The target was a putative pre-16S rRNA nuclease from Bacteria candidate phyla: MRIMAIDYGKKRVGIAISDSLCVISQPLLTLKAKSQKDLIARLKCIIEENNVGFVIVGNPLSHKGELTEMSQEIHRFLKKFRTSIDIKVKLWDERFTSRYALKIMKDIGLKKQKDKIDQIAASIMLDEYLKSQPARTI

The starting design was a 67-residue minibinder: NDEDENQAVRLYLALSHIVAQAPSLEEARRKLRKALRALRKKGVKSKRLYAVVYLFLRKVREAMRQQ

Predicted complex (target, then binder):
Amino acid sequence: MRIMAIDYGKKRVGIAISDSLCVISQPLLTLKAKSQKDLIARLKCIIEENNVGFVIVGNPLSHKGELTEMSQEIHRFLKKFRTSIDIKVKLWDERFTSRYALKIMKDIGLKKQKDKIDQIAASIMLDEYLKSQPARTI
Amino acid sequence: NDEDENQAVRLYLALSHIVAQAPSLEEARRKLRKALRALRKKGVKSKRLYAVVYLFLRKVREAMRQQ
């Protein structure tokens, strides 16, 4: 089974998946969210088509670990996600993004905007998550 | 430099696809090395394009060590 990473945003949601051995990630696509209901329906299809067994969602906390407006929206999304899709999902604290991952994003010219490159940001986040885990297949 | 950034994004997606479709990590590494040689043969000077190729070589090498 694969792990999926979601880089959540108001207008665009970046999606990446791992390989079946959970060692390396790839960008998959960027979704335009018309509503949370639409987003969840599309995520369910992607999860089923790609044999996804675990999901991480980026959590953009403040520097002091306080909830941001976006973090609160992600929690509301997760409430609906969990009632609609029977899959294990974990929030991943983006403050733990390594200095190396931030350098990669800068070096390849990611604009920090959630344009056509949001799926790449999700892939970088998923790579960081995979490195933080012992070599295991979930 | 928008064009250079666009090229780096396109290369990132292309190399990501090559790695995902490769039958083995060894084959992925060979294709990535071939891409690096092609950039050098063409005289490409973009630091961003080389950084993308080196990023993927590092990703594949790290994945090989976990196997």
């Amino acid at each position: 089974m694969r792990i999926m990473a979601i880089d959540y945003g108001k207008k665009r949601v970046g999606i990446a998946i791992s390989d079946s051995l959970c060692v390396i990630s790839q960008p998959l696509l960027t979704l335009k969210a018309k509503s949370q209901k639409d987003l969840i329906a599309r995520l369910k299809c992607i999860i089923e088509e790609n044999n996804v067994g675990f999901v991480i969602v980026g959590n953009p906390l403040s520097h002091k670990g306080e909830l941001t407006e976006m973090s609160q929206e992600i929690h509301r999304f997760l409430k609906k996600f969990r009632t609609s899709i029977d899959i294990k999902v974990k929030l991943w604290d983006e403050r733990f993004t390594s200095r190396y991952a931030l350098k990669i994003m800068k070096d390849i010219g990611l604009k920090k905007q959630k344009d056509k490159i949001d799926q790449i940001a999700a892939s970088i986040m998923l790579d960081e998550y995979l490195k933080s885990q012992p070599a295991r297949t979930i | 430099n928008d064009e250079d950034e666009n090229q780096a994004v396109r290369l990132y997606l292309a190399l990501s696809h090559i790695v995902a479709q490769a039958p083995s990590l060894e084959e992925a590494r060979r294709k990535l090395r071939k891409a690096l040689r092609a950039l050098r043969k063409k005289g490409v000077k973009s630091k961003r394009l080389y950084a993308v190729v080196y990023l993927f070589l590092r990703k594949v090498r790290e994945a090989m060590r976990q196997q």

Binder helix 1 lay against a largely nonpolar target surface that included P27, I108, I117 and I120. Helix 3 touched target I24, Y100 and I104 and formed salt bridges with target D127 and K131. All structures and changes in binding were computed, not measured in the laboratory. Each step modified the best design so far, termed the reference, and was compared with it. Residues belong to the binder unless assigned to the target.

## Step 1

The substitutions were A to Y at position 20, R to W at 58 and K to Y at 59. A20 had touched target Q26, R58 had hydrogen-bonded to target Y100, and K59 had engaged target I24, S25 and D127. The modelled interaction got weaker, and no reliable pose emerged. Losing the D127 salt bridge or crowding the site with three aromatic rings could have been responsible.

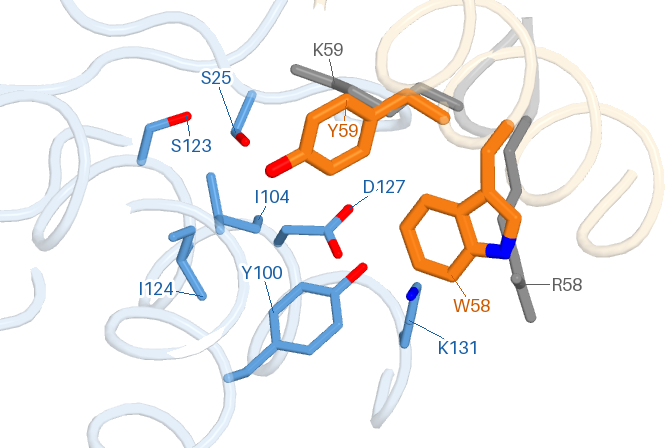
K to Y at 59 and R to W at 58 (old side chains gray, new orange), with target S25, Y100 and D127 in blue. Only one of the repeated predictions is pictured each time, with dashes for its possible hydrogen bonds; the description keeps to bonds found in a majority of the models.

## Step 2

E was changed to K at position 5, H to K at 17 and Q to R at 66. Only E5 had made a steady contact, with target G109. The variant was predicted to bind more tightly and became the reference. R66 hydrogen-bonded to the target V23 backbone and lay against target V23 and K131, while A63 gained contact with target I24. K5 and K17 made little or no contact, so arginine's reach was the likeliest explanation, although it was not tested alone.

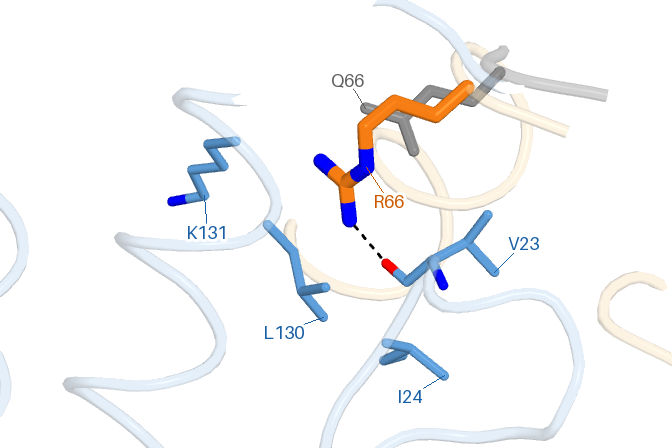
Q to R at 66, with target V23, I24, L130 and K131.

## Step 3

Two arginines were replaced: R to L at position 48 and R to S at 66. They had bonded to the backbone of target D107 and V23, respectively. The pair was predicted to diminish binding. The binder's placement became uncertain, perhaps because leucine's side chain cannot donate a hydrogen bond and serine's is much shorter than arginine's.

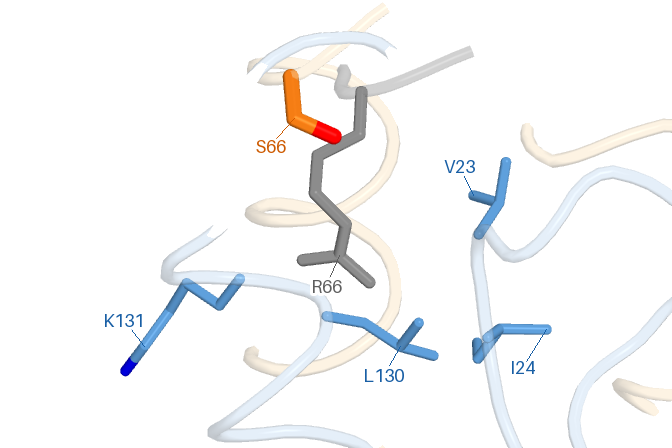
R to S at 66, beside target V23 and K131.

## Step 4

This step combined L to F at position 13 with V to I at 19. L13 had rested on target P27, K116 and I120, and V19 had grazed target I24. Weaker binding was predicted. F13 added target Q119 and I19 settled against target I24, but A63 lost target I24 and R66 lost its packing against target V23. Extra bulk on helix 1 may have displaced helix 3.

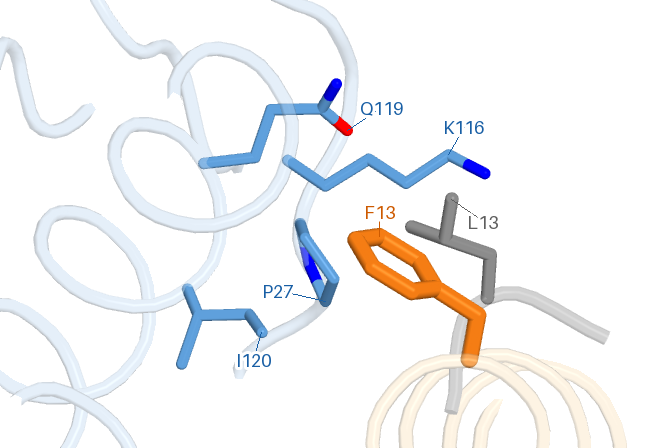
L to F at 13, with target P27, K116, Q119 and I120.

## Step 5

Y was changed to F at position 12, and L to I at 32. Y12 had contacted target P27, I108 and I120, whereas L32, in helix 2, had no steady target partner. The modelled interaction got stronger, and both substitutions were kept. F12 additionally reached target I124, V19 met target I24, and K59 gained a second hydrogen bond to target S25. Removing the hydroxyl plausibly suited this nonpolar patch, though an indirect effect of I32 remained possible.

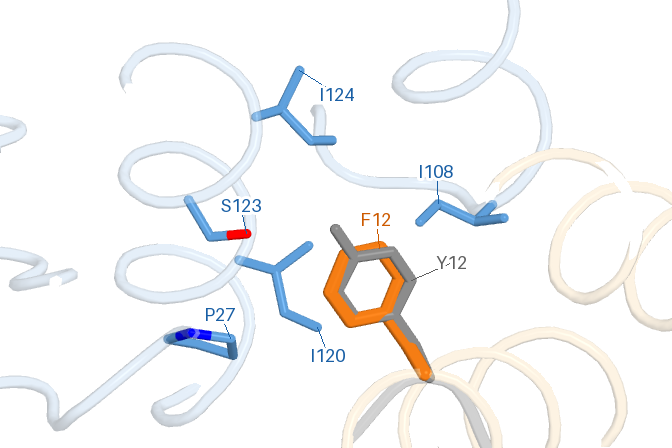
Y to F at 12, among target P27, I108, I120 and I124.

## Step 6

The substitutions were F to V at position 12, L to M at 13 and R to K at 66. F12 and L13 had shared target P27 and I120, and R66 had by now bonded to the backbone of target L130 and Q133. Predicted binding fell sharply, with no dependable pose. Valine may have underfilled the ring's space, but the three effects could not be separated.

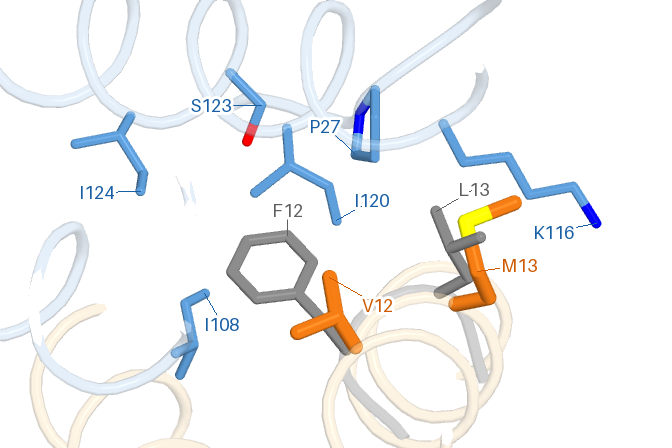
F to V at 12 and L to M at 13, overlaid on the reference pose with target P27, I108 and I120.

## Step 7

V to I at position 52 accompanied R to K at 66. V52 had only brushed target I108, while R66 had engaged target V23, L130 and Q133. The variant was predicted to bind far more weakly. I52 packed against target I108, but K66 lacked the bond to target Q133, and K59 lost one bond to target S25. Lysine's single amine may have bridged backbone carbonyls less well than arginine's guanidinium group, although I52 could also have contributed.

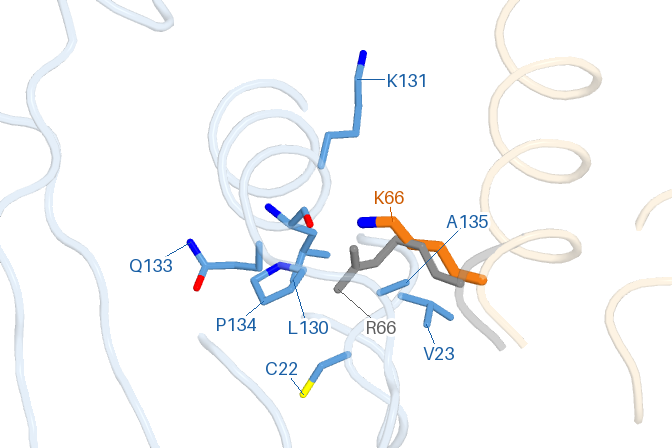
R to K at 66, with target V23, L130 and Q133.

## Step 8

F was changed to Y at position 12, A to L at 51 and K to F at 59. F12 had occupied the nonpolar patch, A51 had grazed target I104, and K59 had engaged target I24, S25 and D127. The modelled interaction got much weaker. Y12 hydrogen-bonded to target S123 but left target I108, L51 met target D107, and F59 merely rested on target D127. The new contacts probably could not offset losing lysine's salt bridge and hydrogen bonds.

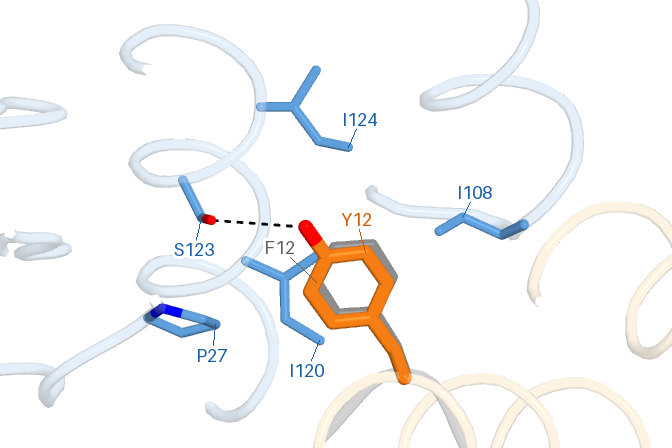
F to Y at 12, with target I108, I120 and S123.

## Step 9

This step paired F to I at position 12 with K to L at 59. F12 had touched target P27, I108, I120 and I124, and K59 had bonded to target S25 and D127. Together they were predicted to diminish binding greatly. No trustworthy arrangement was obtained, plausibly because the aliphatic replacements offered neither a broad ring nor a positive charge.

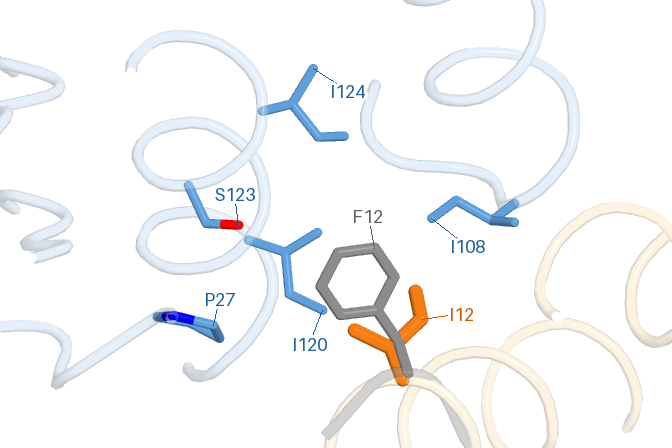
F to I at 12, overlaid on the reference pose with target P27, I120 and I124.

## Step 10

S was changed to D at position 16, and R to L at 58. S16 had touched target P27, and R58 had lain on target Y100, near the like charge of target K131. Much weaker binding was predicted, and the pose was unresolved. Any relief of repulsion may have been outweighed by placing a carboxylate against proline or disturbing the Y100 contact.

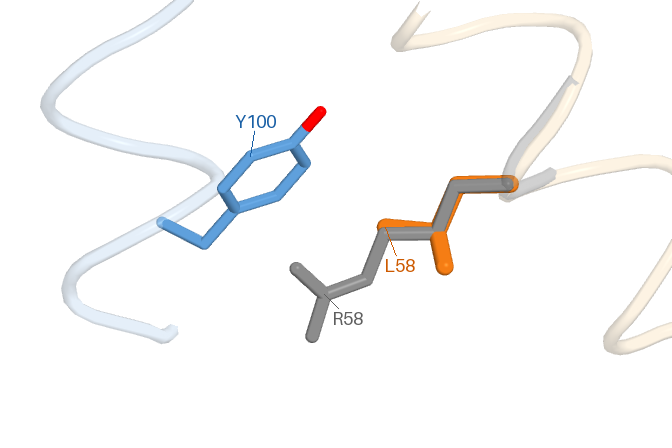
R to L at 58, overlaid on the reference pose beside target Y100.

## Step 11

The substitutions were F to L at position 12, in the nonpolar patch, and R to K at 58, which had touched target Y100. The modelled interaction weakened markedly, leaving no reliable contacts to inspect. Since hydrophobicity and charge were preserved, side-chain shape probably mattered at one or both positions.

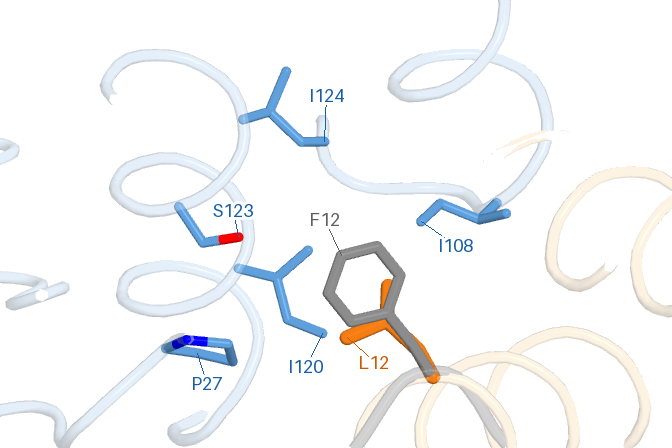
F to L at 12, overlaid on the reference pose with target P27, I108 and I120.

## Step 12

R was changed to W at position 48, A to F at 51 and K to S at 59. R48 had bonded to the target D107 backbone, A51 had skimmed target I104, and K59 had paired with target D127. The variant was predicted to bind much more weakly and could not be placed with confidence. Lost polar bonds and added bulk on helix 3 were both plausible causes.

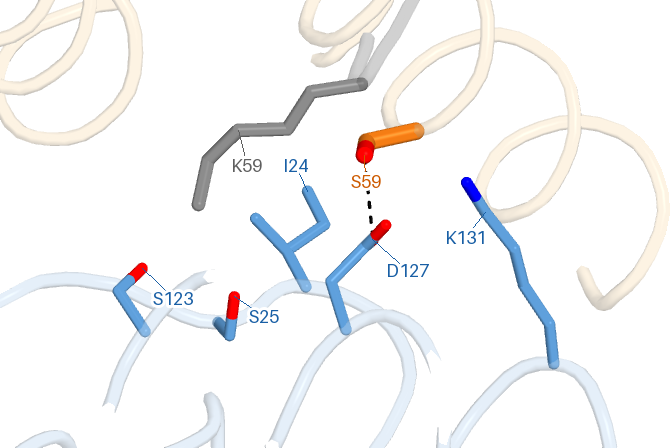
K to S at 59, with target I24, S25 and D127.

## Step 13

L to G at position 13 was combined with K to A at 59. L13 had contacted target P27, K116 and I120, and K59 had contacted target I24, S25 and D127. Predicted binding dropped steeply, and the geometry was uncertain. These truncations presumably removed contacts from both helices, and glycine may also have loosened helix 1.

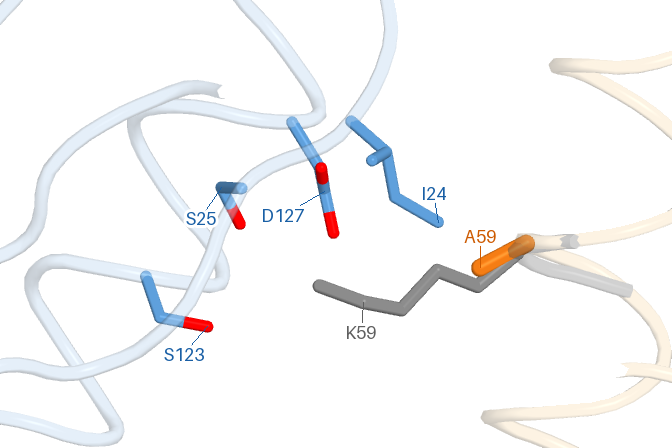
K to A at 59, overlaid on the reference pose with target S25 and D127.

## Step 14

The substitutions were R to K at position 48, A to V at 63 and Q to E at 67. R48 had engaged target D107, A63 had sat against target V23 and I24, and Q67 had brushed target L21 and V23. The modelled interaction got far weaker. Without a credible pose the cause stayed unclear, though valine may have been too large for alanine's place.

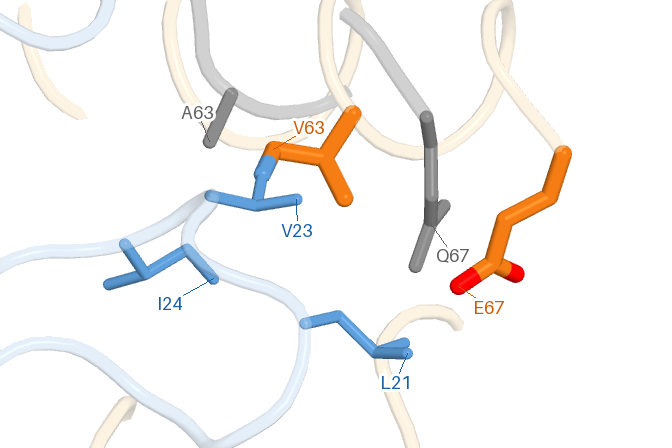
A to V at 63 and Q to E at 67, with target L21, V23 and I24.

## Step 15

F was changed to M at position 12, L to M at 13 and Y to F at 54. F12 and L13 had covered target P27 and I120, while Y54 had scarcely reached target Y100. A large loss of binding was predicted, with no well-defined placement. Flexible methionines may have fitted the nonpolar patch less snugly.

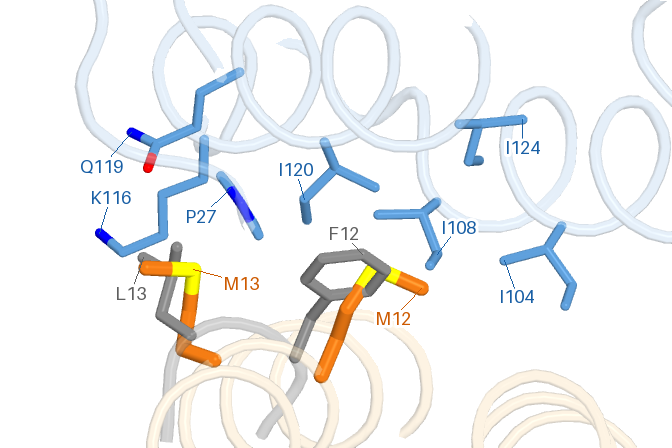
F to M at 12 and L to M at 13, with target P27, I108 and I120.

## Step 16

L to F at position 55 accompanied Q to V at 67. L55 had touched target I104, and Q67 had grazed target L21 and V23. The pair was predicted to boost binding and was carried forward. F55 spanned target Y100 and I104, and V67 met target V23, which A63 no longer touched. Either added nonpolar contact could have explained the gain.

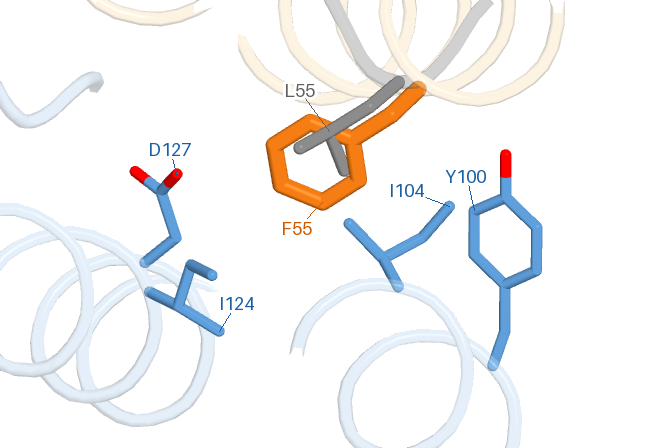
L to F at 55, with target Y100 and I104.

## Step 17

The substitutions were F to Q at position 12, R to N at 48 and V to S at 67. F12 had contacted target I108 and I120, R48 had only brushed target D107, and V67 had rested on target V23. The variant was predicted to bind far more weakly, and its pose was unreliable. A polar amide between target isoleucines was a likely contributor.

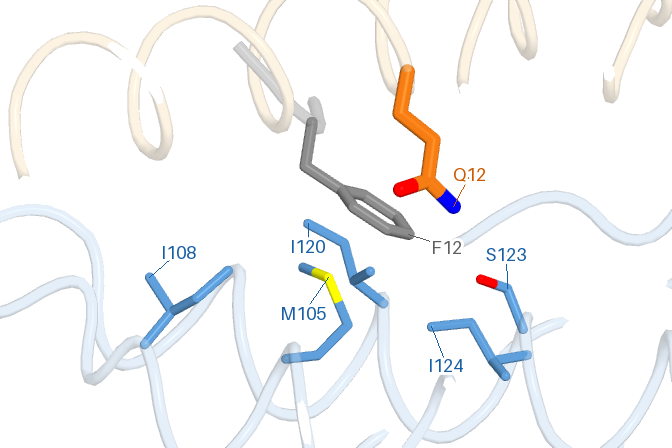
F to Q at 12, with target I108, I120 and I124.

## Step 18

S was changed to G at position 16, A to V at 20 and V to Q at 67. The old residues had touched target P27, Q26 and V23, respectively. The modelled interaction got stronger, and all three substitutions were retained. V20 contacted target S18, D19, I24, S25 and Q26, and L13 gained target Q119. G16 and Q67 made only glancing contact, and R66 lost its packing against target V23 and L130. Valine probably filled spare room, with glycine perhaps allowing helix 1 closer to the target strand.

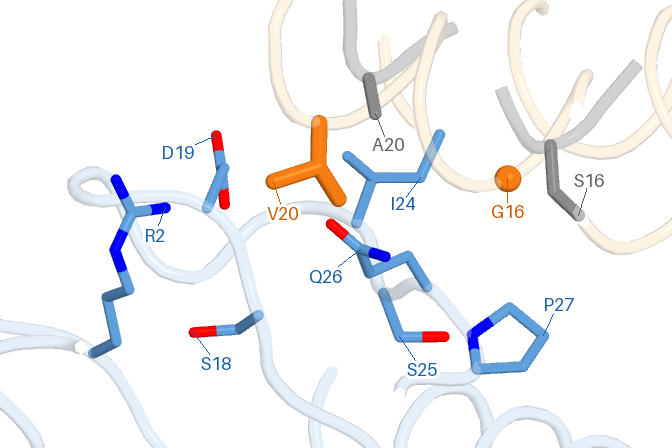
A to V at 20 and S to G at 16, with target S18, D19 and I24 through P27.

## Resulting design

The design from step 18 was the best overall and was predicted to bind far more tightly than the start: NDEDKNQAVRLFLALGKIVVQAPSLEEARRKIRKALRALRKKGVKSKRLYAVVYFFLRKVREAMRRQ

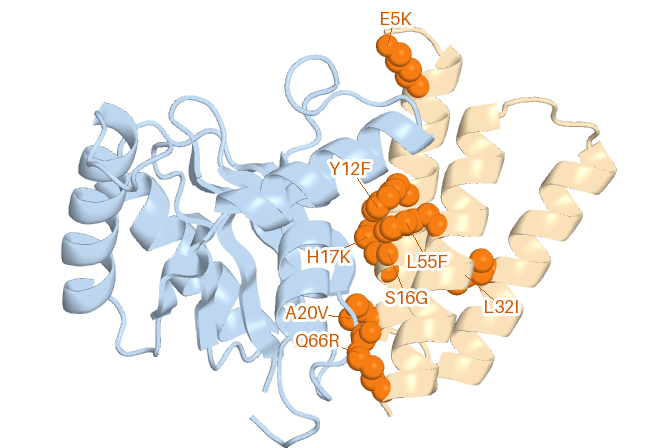
The final complex, with the target pale blue, the binder pale orange and side chains differing from the start as orange spheres.

On helix 1, the predictions favored phenylalanine at position 12, against target P27, I108 and I120, with leucine beside it at 13. Valines at 19 and 20 covered the region around target I24, accompanied by glycine at 16.

On helix 3, they favored lysine at 59 to bond with target S25 and D127, and arginines at 48 and 66 to reach the target backbone, ultimately at G109 and V23. Phenylalanine at 55 lay on target I104, the small nonpolar A51 and V52 met target I108, and E62, never varied, paired with target K131.

The predictions disfavored variants with aliphatic or polar residues at 12, uncharged residues at 59, aspartate at 16, larger side chains at 51 or 63, or replacements of L13, R48, R58 or R66. Because every step combined substitutions, these preferences were inferred from groups of changes and were best supported at the repeatedly varied positions 12 and 59.